# Minibinder design review: an HPt domain-containing protein

The target is an HPt domain-containing protein from Methylophaga.

Target sequence: MERETTHALWDREGAYNRLLNDEALLQKMMQMFLDNVEKAMSVLESSRSQKDFVSIKAHAHKLKGSASAVGALRVVDDCIAIEEAANATDIERIESEMSLLKNDISDIQLTMTDYLNHNTT

Starting binder sequence: SKKELFKELIEVAKEVAKASGLSEELKGVIVRFIRVPRAIMIEKEIKEVAELLRKMAGSSLQDILFDLFAKFYAIEKAAEARARAQ

The two are predicted to dock like this:
Amino acid sequence: MERETTHALWDREGAYNRLLNDEALLQKMMQMFLDNVEKAMSVLESSRSQKDFVSIKAHAHKLKGSASAVGALRVVDDCIAIEEAANATDIERIESEMSLLKNDISDIQLTMTDYLNHNTT
Amino acid sequence: SKKELFKELIEVAKEVAKASGLSEELKGVIVRFIRVPRAIMIEKEIKEVAELLRKMAGSSLQDILFDLFAKFYAIEKAAEARARAQ
Repeated sequence: MERETTHALWDREGAYNRLLNDEALLQKMMQMFLDNVEKAMSVLESSRSQKDFVSIKAHAHKLKGSASAVGALRVVDDCIAIEEAANATDIERIESEMSLLKNDISDIQLTMTDYLNHNTT
Repeated sequence: SKKELFKELIEVAKEVAKASGLSEELKGVIVRFIRVPRAIMIEKEIKEVAELLRKMAGSSLQDILFDLFAKFYAIEKAAEARARAQ
């Protein structure tokens, strides 16, 4: 059952404002996020398969930070839910929330890559 | 005071940037990021950010920025919770 959320996939304006209205900085942070997100997902999956709840929480927290910096708000919500599930040692919930996270990561990767391809400075 | 704690935080950020081998331009990036949440931080949070930064001495710019943003997100959420309680 999906969480109740109305967050946009990507809040570019919010991220832009938080990064001091600096488009070049925003794009740099976006590229850094994209360059590292596959590794972040891989580490999170490995932690889940080992049922290492401390590691799951720590890595979800770190991914949450980078997603927040670039305005990937749906990913942020997914990471919050994963942190909560890890605190509760609820492996079934972790699995369902990580499935949502995988989908949202795929969507944000496409969206941000398209943006960067059409708005390079 | 909060003012004095924030001045100390800025100096910690500069020291960590130097320890990580960052250029003056990139040091300026970190300092600007730390100023963003200034208005919403309480004294405890200022100390926590300073401690986070000290632990990251020698870390890459990427690691520093992402860990800072994870902390800033938590600070924003705490500030929102405080505002709702008023």

Every structure and outcome described here is a computed prediction, not a measurement.

## Binder helices 2 and 4

Design 1 changes the binder's valine 36 to aspartate, in helix 2, and predicted binding remains comparable. Neither the start nor this variant settles into a reliable position on the target, so there are no contacts to interpret. The start remains the running best.

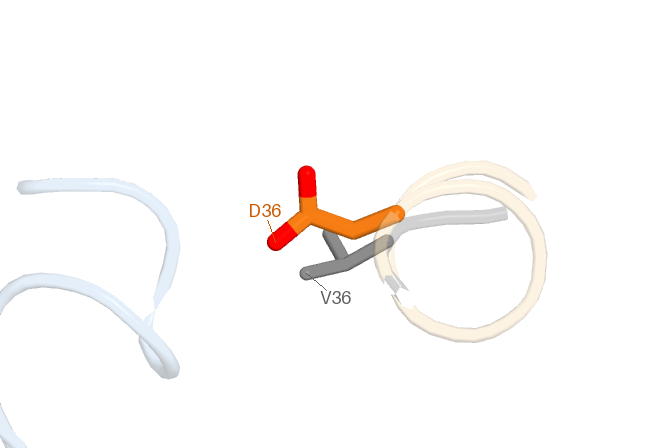
Valine 36 to aspartate, with the old binder laid onto the new pose, the old side chain gray and the new one orange; target residues, otherwise blue, are too distant to be drawn. Dashes in these pictures mark polar contacts in a single prediction; the text counts only contacts that most of the models share.

Design 2 changes aspartate 67 to serine, in helix 4. According to the model, this leaves binding essentially unaffected. With or without the negative charge, the binder's placement is uncertain, and the mutation is not kept.

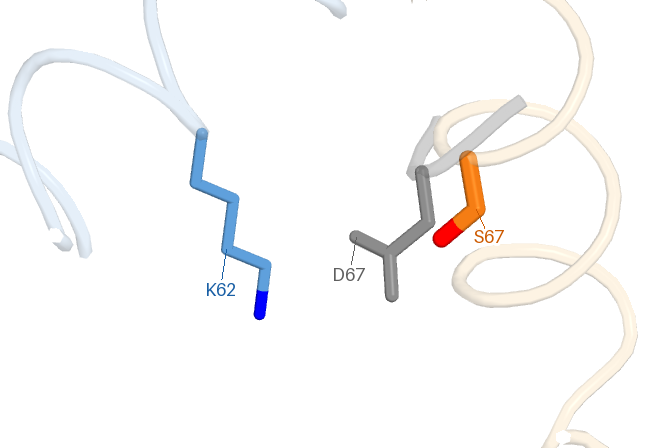
Aspartate 67 to serine, shown with target Lys62.

Design 3, the alanine 70 to tyrosine variant, is predicted to bind about as well as the start. Adding a large aromatic side chain to helix 4 yields no dependable docking, so alanine stays.

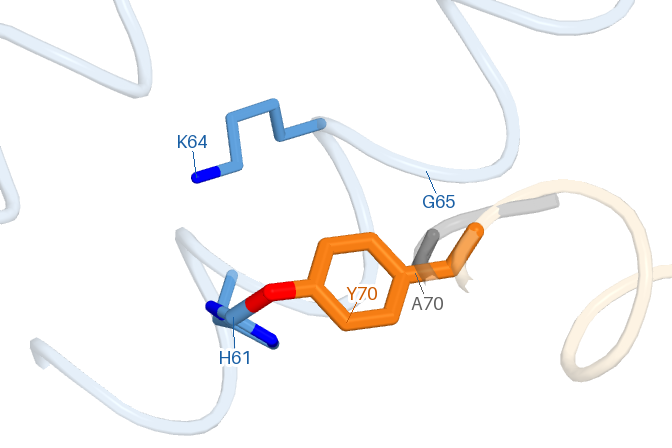
Alanine 70 to tyrosine, with target His61, Lys64 and Gly65.

In design 4, valine 36 to tryptophan, modelled engagement with the target likely remains steady. Bulk at this helix 2 position does no more to define the complex than charge does, and the start is still the running best.

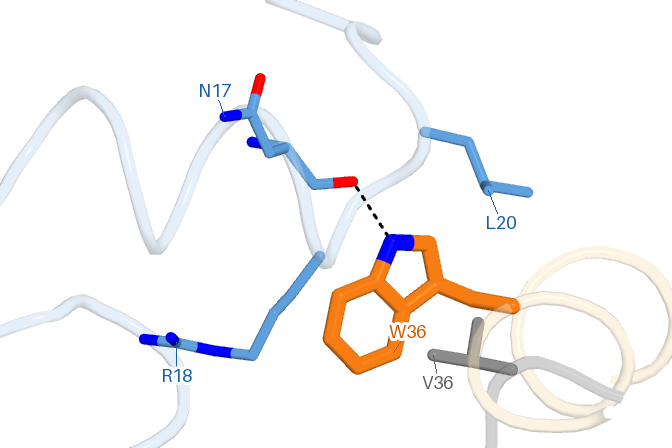
Valine 36 to tryptophan, with target Asn17, Arg18 and Leu20.

Design 5 combines glycine 28 to aspartate with leucine 65 to methionine. It is a keeper, predicted to bind far better, and becomes the running best. The binder now has a defined position, with Met65 of helix 4 resting against target Met29 and Met32. A flexible, nonpolar methionine is well suited to such a patch.

Binder Asp28 has no lasting contact with the target, although replacing a glycine could steady helix 2. Since the mutations arrive together, neither can take the credit alone.

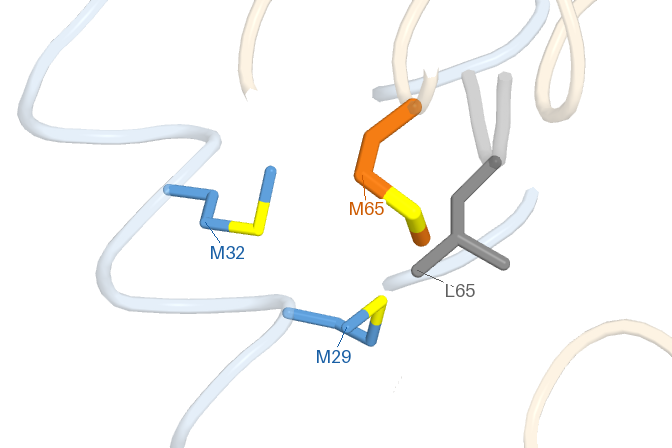
Leucine 65 to methionine, with target Met29 and Met32.

Design 6 changes arginine 32 to glycine and tyrosine 73 to phenylalanine, and predicted binding deteriorates sharply. In the running best, Arg32 on helix 2 forms a salt bridge with target Asp22, while Tyr73 on helix 4 lies against target Lys64 and Ser68. The variant cannot be placed reliably and is dropped. The lost charge, a glycine-loosened helix or the missing tyrosine hydroxyl could each contribute.

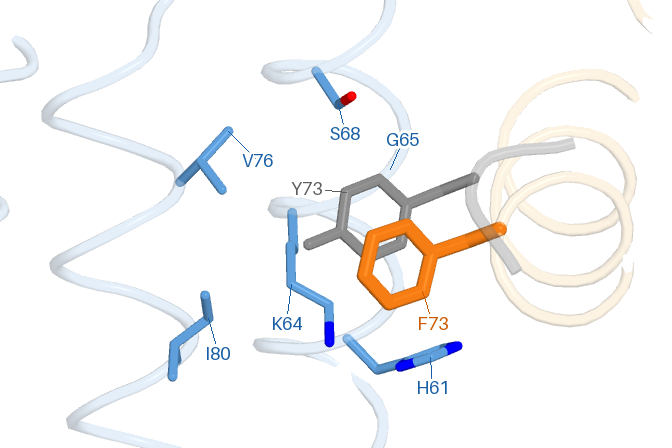
Tyrosine 73 to phenylalanine, with target residues including Lys64, Ser68, Val76 and Ile80.

Design 7 pairs alanine 70 to histidine with tyrosine 73 to glutamate, which the model says decreases binding. Binder Ala70 only grazes target His61 and Gly65, whereas His70 packs against that target histidine and hydrogen bonds to it, including to its backbone. Binder Glu73, however, loses target Lys64 and hardly reaches Ser68.

Nearby, the salt bridge to target Lys62 shifts from binder Asp67 to Asp63, and binder Phe69 trades target Met29 and Ser66 for Ser68. The new hydrogen bonds apparently do not repay the lost packing, and neither mutation is kept.

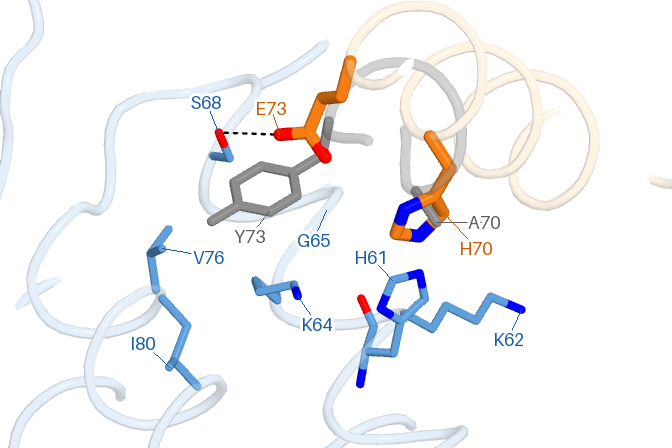
Alanine 70 to histidine and tyrosine 73 to glutamate, with target residues including His61, Lys64 and Ser68.

Design 8, carrying arginine 32 to asparagine and alanine 70 to serine, is expected to bind far worse. Its docking becomes uncertain, and it is set aside. Short, neutral asparagine cannot make the salt bridge to target Asp22. Together with design 6, this suggests that binder Arg32 matters, though a second mutation clouds both cases.

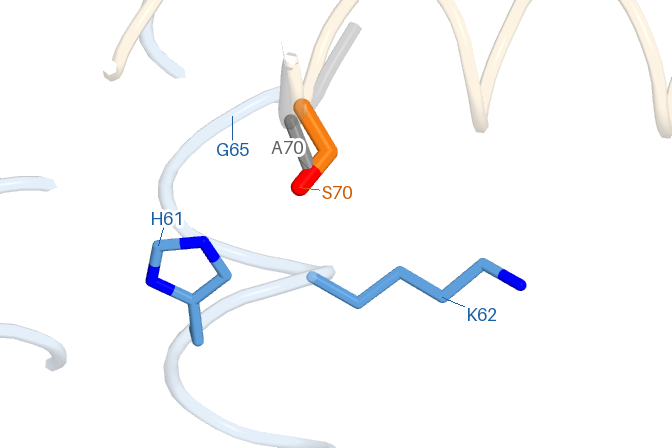
Alanine 70 to serine, with target His61, Lys62 and Gly65.

## The target helix around Gly65

In design 9, phenylalanine 66 to threonine, modelled engagement likely intensifies. On binder helix 4, the phenylalanine ring lies against target Asn36 and Ser66, while the smaller threonine meets target Lys62. The gain comes despite a lost salt bridge between binder Glu25 and target Lys28, so the ring may fit awkwardly here. Thr66 joins the running best.

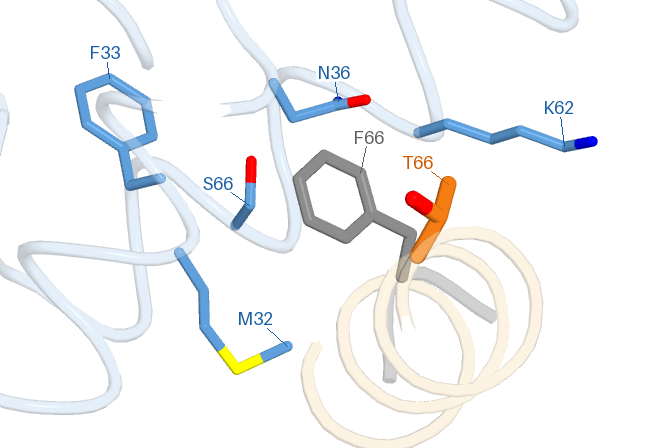
Phenylalanine 66 to threonine, with target residues including Asn36, Lys62 and Ser66.

Design 10, phenylalanine 69 to alanine, is one to keep: it is predicted to bind far better and becomes the running best. Binder Phe69 touches target Met29, Gly65, Ser66 and Ala69, whereas the alanine touches only Gly65. Binder Gln62 also gives up a hydrogen bond to target Asn36 and gains packing against target Met32.

Glycine has no side chain, so a small residue opposite it plausibly lets the two helices sit more snugly. A side chain that touches more of the target does not necessarily fit better.

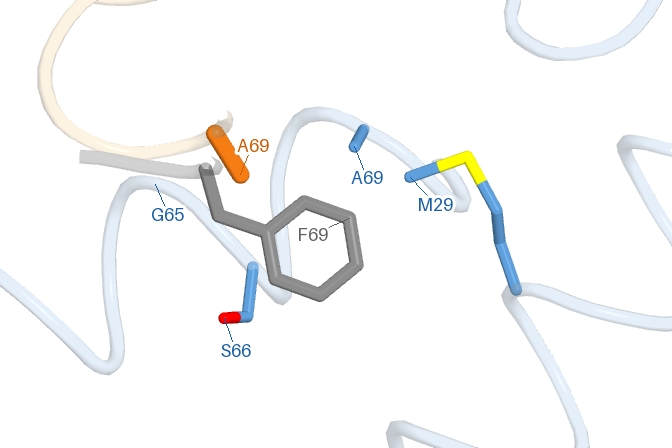
Phenylalanine 69 to alanine, with target Met29, Gly65, Ser66 and Ala69.

Design 11 changes tyrosine 73 to isoleucine, and computed binding deteriorates greatly. Isoleucine retains contact with target Ser68 but loses target Lys64, which now lies close to the like charge of binder Lys77. The shorter, branched side chain probably cannot cover the lysine's hydrocarbon stem as a flat ring does. Tyr73 stays.

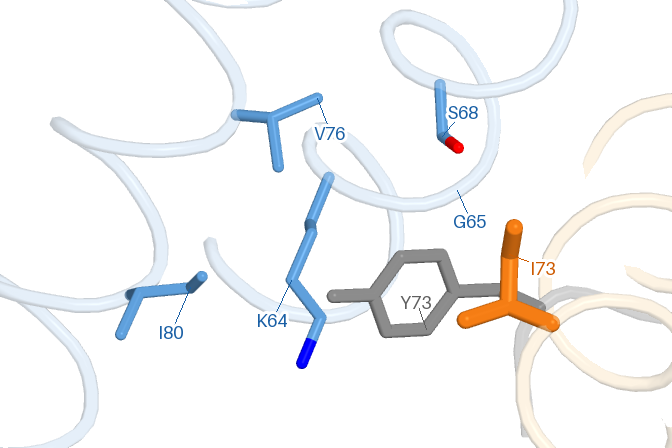
Tyrosine 73 to isoleucine, with target Lys64, Gly65, Ser68, Val76 and Ile80.

Design 12 changes alanine 74 to aspartate and glutamate 76 to aspartate. According to the model, the pair increases binding, and both enter the running best. Binder Ala74 has no consistent partner, but Asp74 hydrogen bonds to target His61. Shortening binder residue 76 removes a glancing contact with target Arg18. The hydrogen bond is an attractive explanation, but neither mutation is tested alone.

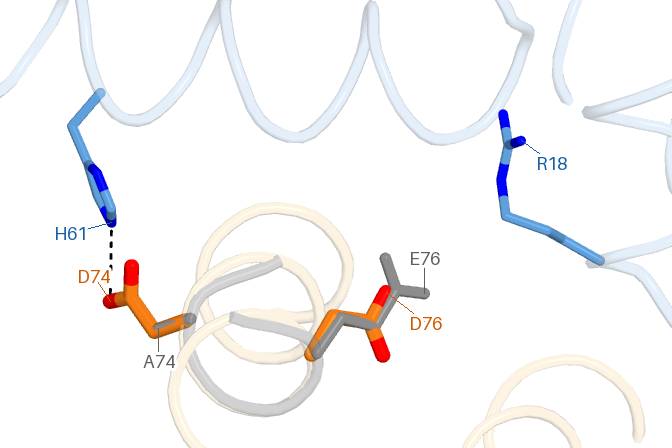
Alanine 74 to aspartate and glutamate 76 to aspartate, with target Arg18 and His61.

Design 13, the alanine 69 to arginine variant, is predicted to bind much worse and is dropped. In place of alanine's contact with target Gly65, arginine spreads across target Met29, Ser66 and Ala69 and hydrogen bonds to that serine. As with phenylalanine, the extra contacts seem to cost the close fit between the helices.

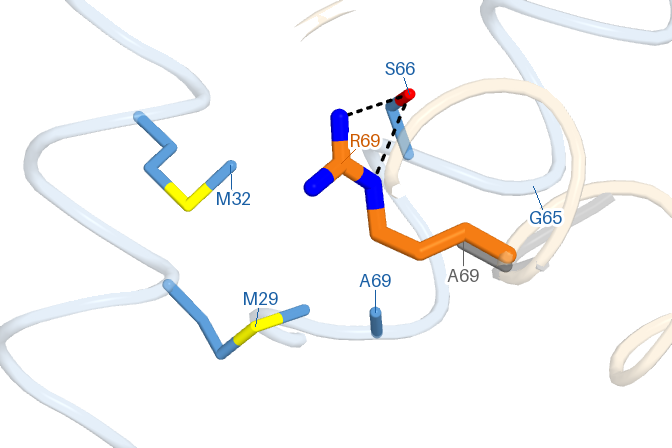
Alanine 69 to arginine, with target Met29, Met32, Gly65, Ser66 and Ala69.

In design 14, tyrosine 73 to glutamine, modelled engagement likely fades by a wide margin. Glutamine still reaches target Lys64 and Ser68 and adds Gly65, so the contacts alone do not explain the loss. Read alongside isoleucine, it suggests that the site favors tyrosine's broad, rigid shape. The running best is unchanged.

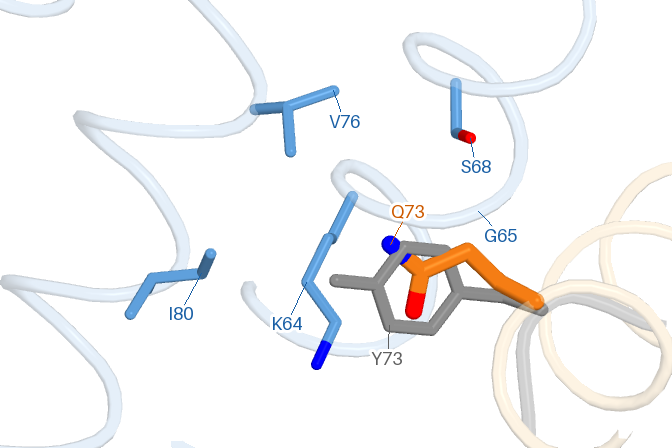
Tyrosine 73 to glutamine, with target Lys64, Gly65, Ser68, Val76 and Ile80.

Design 15, alanine 69 to serine, brings no real gain or loss in predicted binding. Serine sits against target Gly65 just as alanine does. Tolerance of a hydroxyl, but not of phenylalanine or arginine, points to size as the main constraint. The running best keeps alanine.

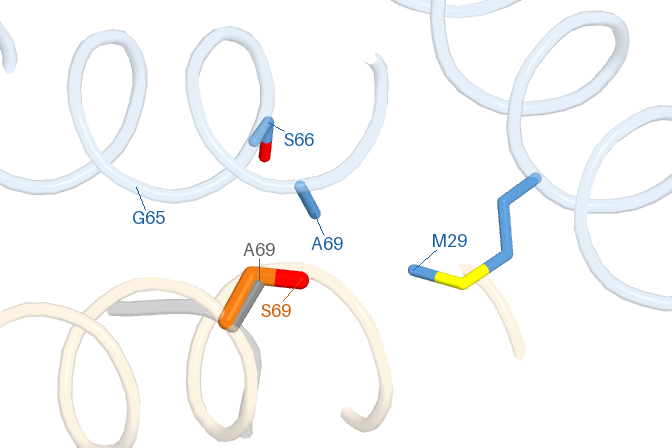
Alanine 69 to serine, with target Met29, Gly65, Ser66 and Ala69.

## The surface around target Asn36 and Lys62

Design 16 changes threonine 66 to glutamate, and expected binding remains comparable. The binder exchanges packing against target Lys62 for a hydrogen bond to target Asn36, apparently an even trade. No salt bridge from the glutamate to that lysine appears, despite their opposite charges. Thr66 is retained.

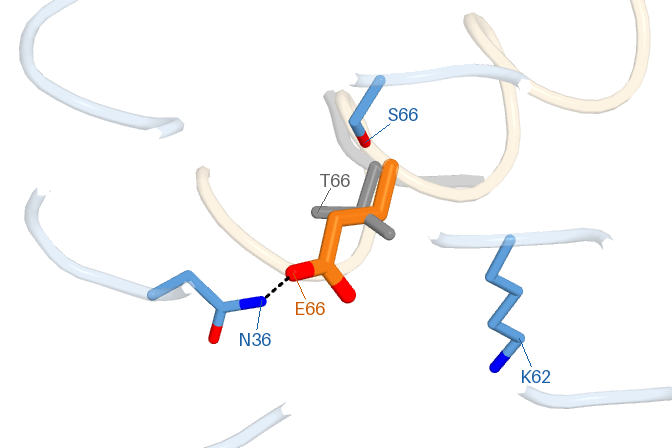
Threonine 66 to glutamate, with target Asn36, Lys62 and Ser66.

Design 17 combines glutamine 62 to leucine with alanine 70 to phenylalanine, which in the model greatly decreases binding. In the running best, Gln62 rests against target Met32 and Asn36, and Ala70 brushes target His61, Lys62 and Gly65. The variant has no trustworthy placement and is dropped. A ring at position 70 might crowd the target helix, or leucine might suit the partly polar site less well; the two effects cannot be separated.

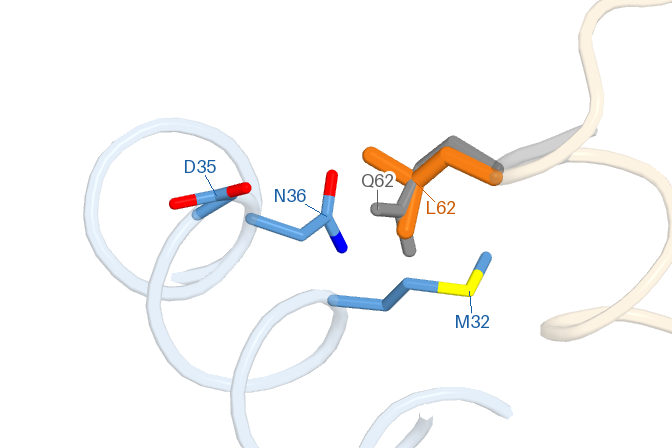
Glutamine 62 to leucine, with the variant laid onto the earlier design's pose beside target Met32, Asp35 and Asn36.

Design 18, the threonine 66 to leucine variant, is predicted to bind about as well as the running best and is not adopted. Leucine contacts target Asn36 instead of Lys62, while binder Gln62 loses its own contact with that asparagine. Binder Phe33 gains packing against target Leu25, as does binder Asp74 against target His61. These shifts seem to balance out.

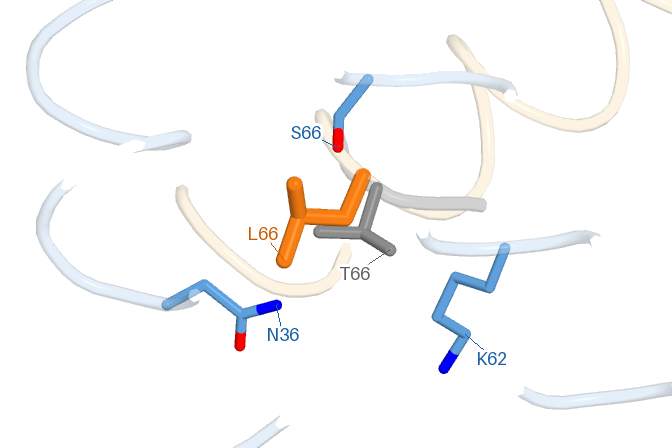
Threonine 66 to leucine, with target Asn36, Lys62 and Ser66.

In design 19, glutamine 62 to tyrosine with threonine 66 to serine, modelled engagement likely fades. Both positions keep their partners: target Met32 and Asn36 for the tyrosine, and target Lys62 for the serine. That lysine also gains a salt bridge with binder Asp63 and packing from binder Asp67, while binder Ala70 settles against target His61. The contacts do not account for the decline, and neither mutation is kept.

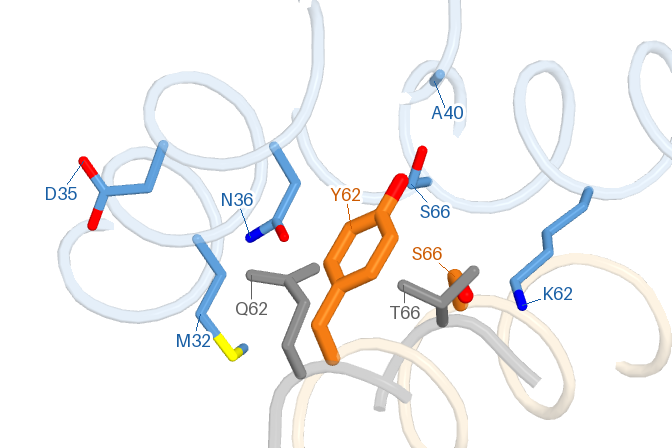
Glutamine 62 to tyrosine and threonine 66 to serine, with target residues including Met32, Asn36 and Lys62.

## The interface as a whole

The best design overall is design 12, with a confidently modelled interface and far better predicted binding than the start. It differs from the start at Asp28, Met65, Thr66, Ala69, Asp74 and Asp76.

Final binder sequence: SKKELFKELIEVAKEVAKASGLSEELKDVIVRFIRVPRAIMIEKEIKEVAELLRKMAGSSLQDIMTDLAAKFYDIDKAAEARARAQ

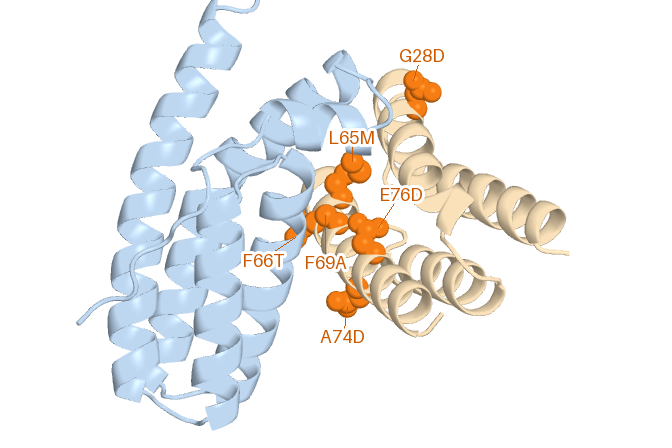
The whole final complex, with the target pale blue, the binder pale orange and the side chains that differ from the start as orange spheres.

The predictions favor a binder that covers the target's nonpolar patch with two helices. On helix 4, Met65 meets target Met29 and Met32, Leu61 adds to the latter, and Gln62 spans target Met32 and Asn36. On helix 2, Phe33 covers target Leu19 and Met29, Val36 covers target Leu19 and Leu20, and Val29 lies against target Lys28.

The favored design also pairs binder Arg32 with target Asp22, binder Asp67 with target Lys62, and binder Asp74 with target His61. These charged side chains are sensible to preserve, although their individual worth is not established.

The clearest predicted preferences are for a small residue, alanine or serine, at binder position 69 opposite target Gly65, and for tyrosine at position 73 against target Lys64 and Ser68. Binder position 66 accepts threonine, glutamate or leucine. Alanine at 70 and glutamine at 62 are the cautious choices, since their replacements lose ground only in paired mutations. The predictions disfavor bulk at 69, phenylalanine at 66, isoleucine or glutamine at 73 and, less certainly, removal of Arg32.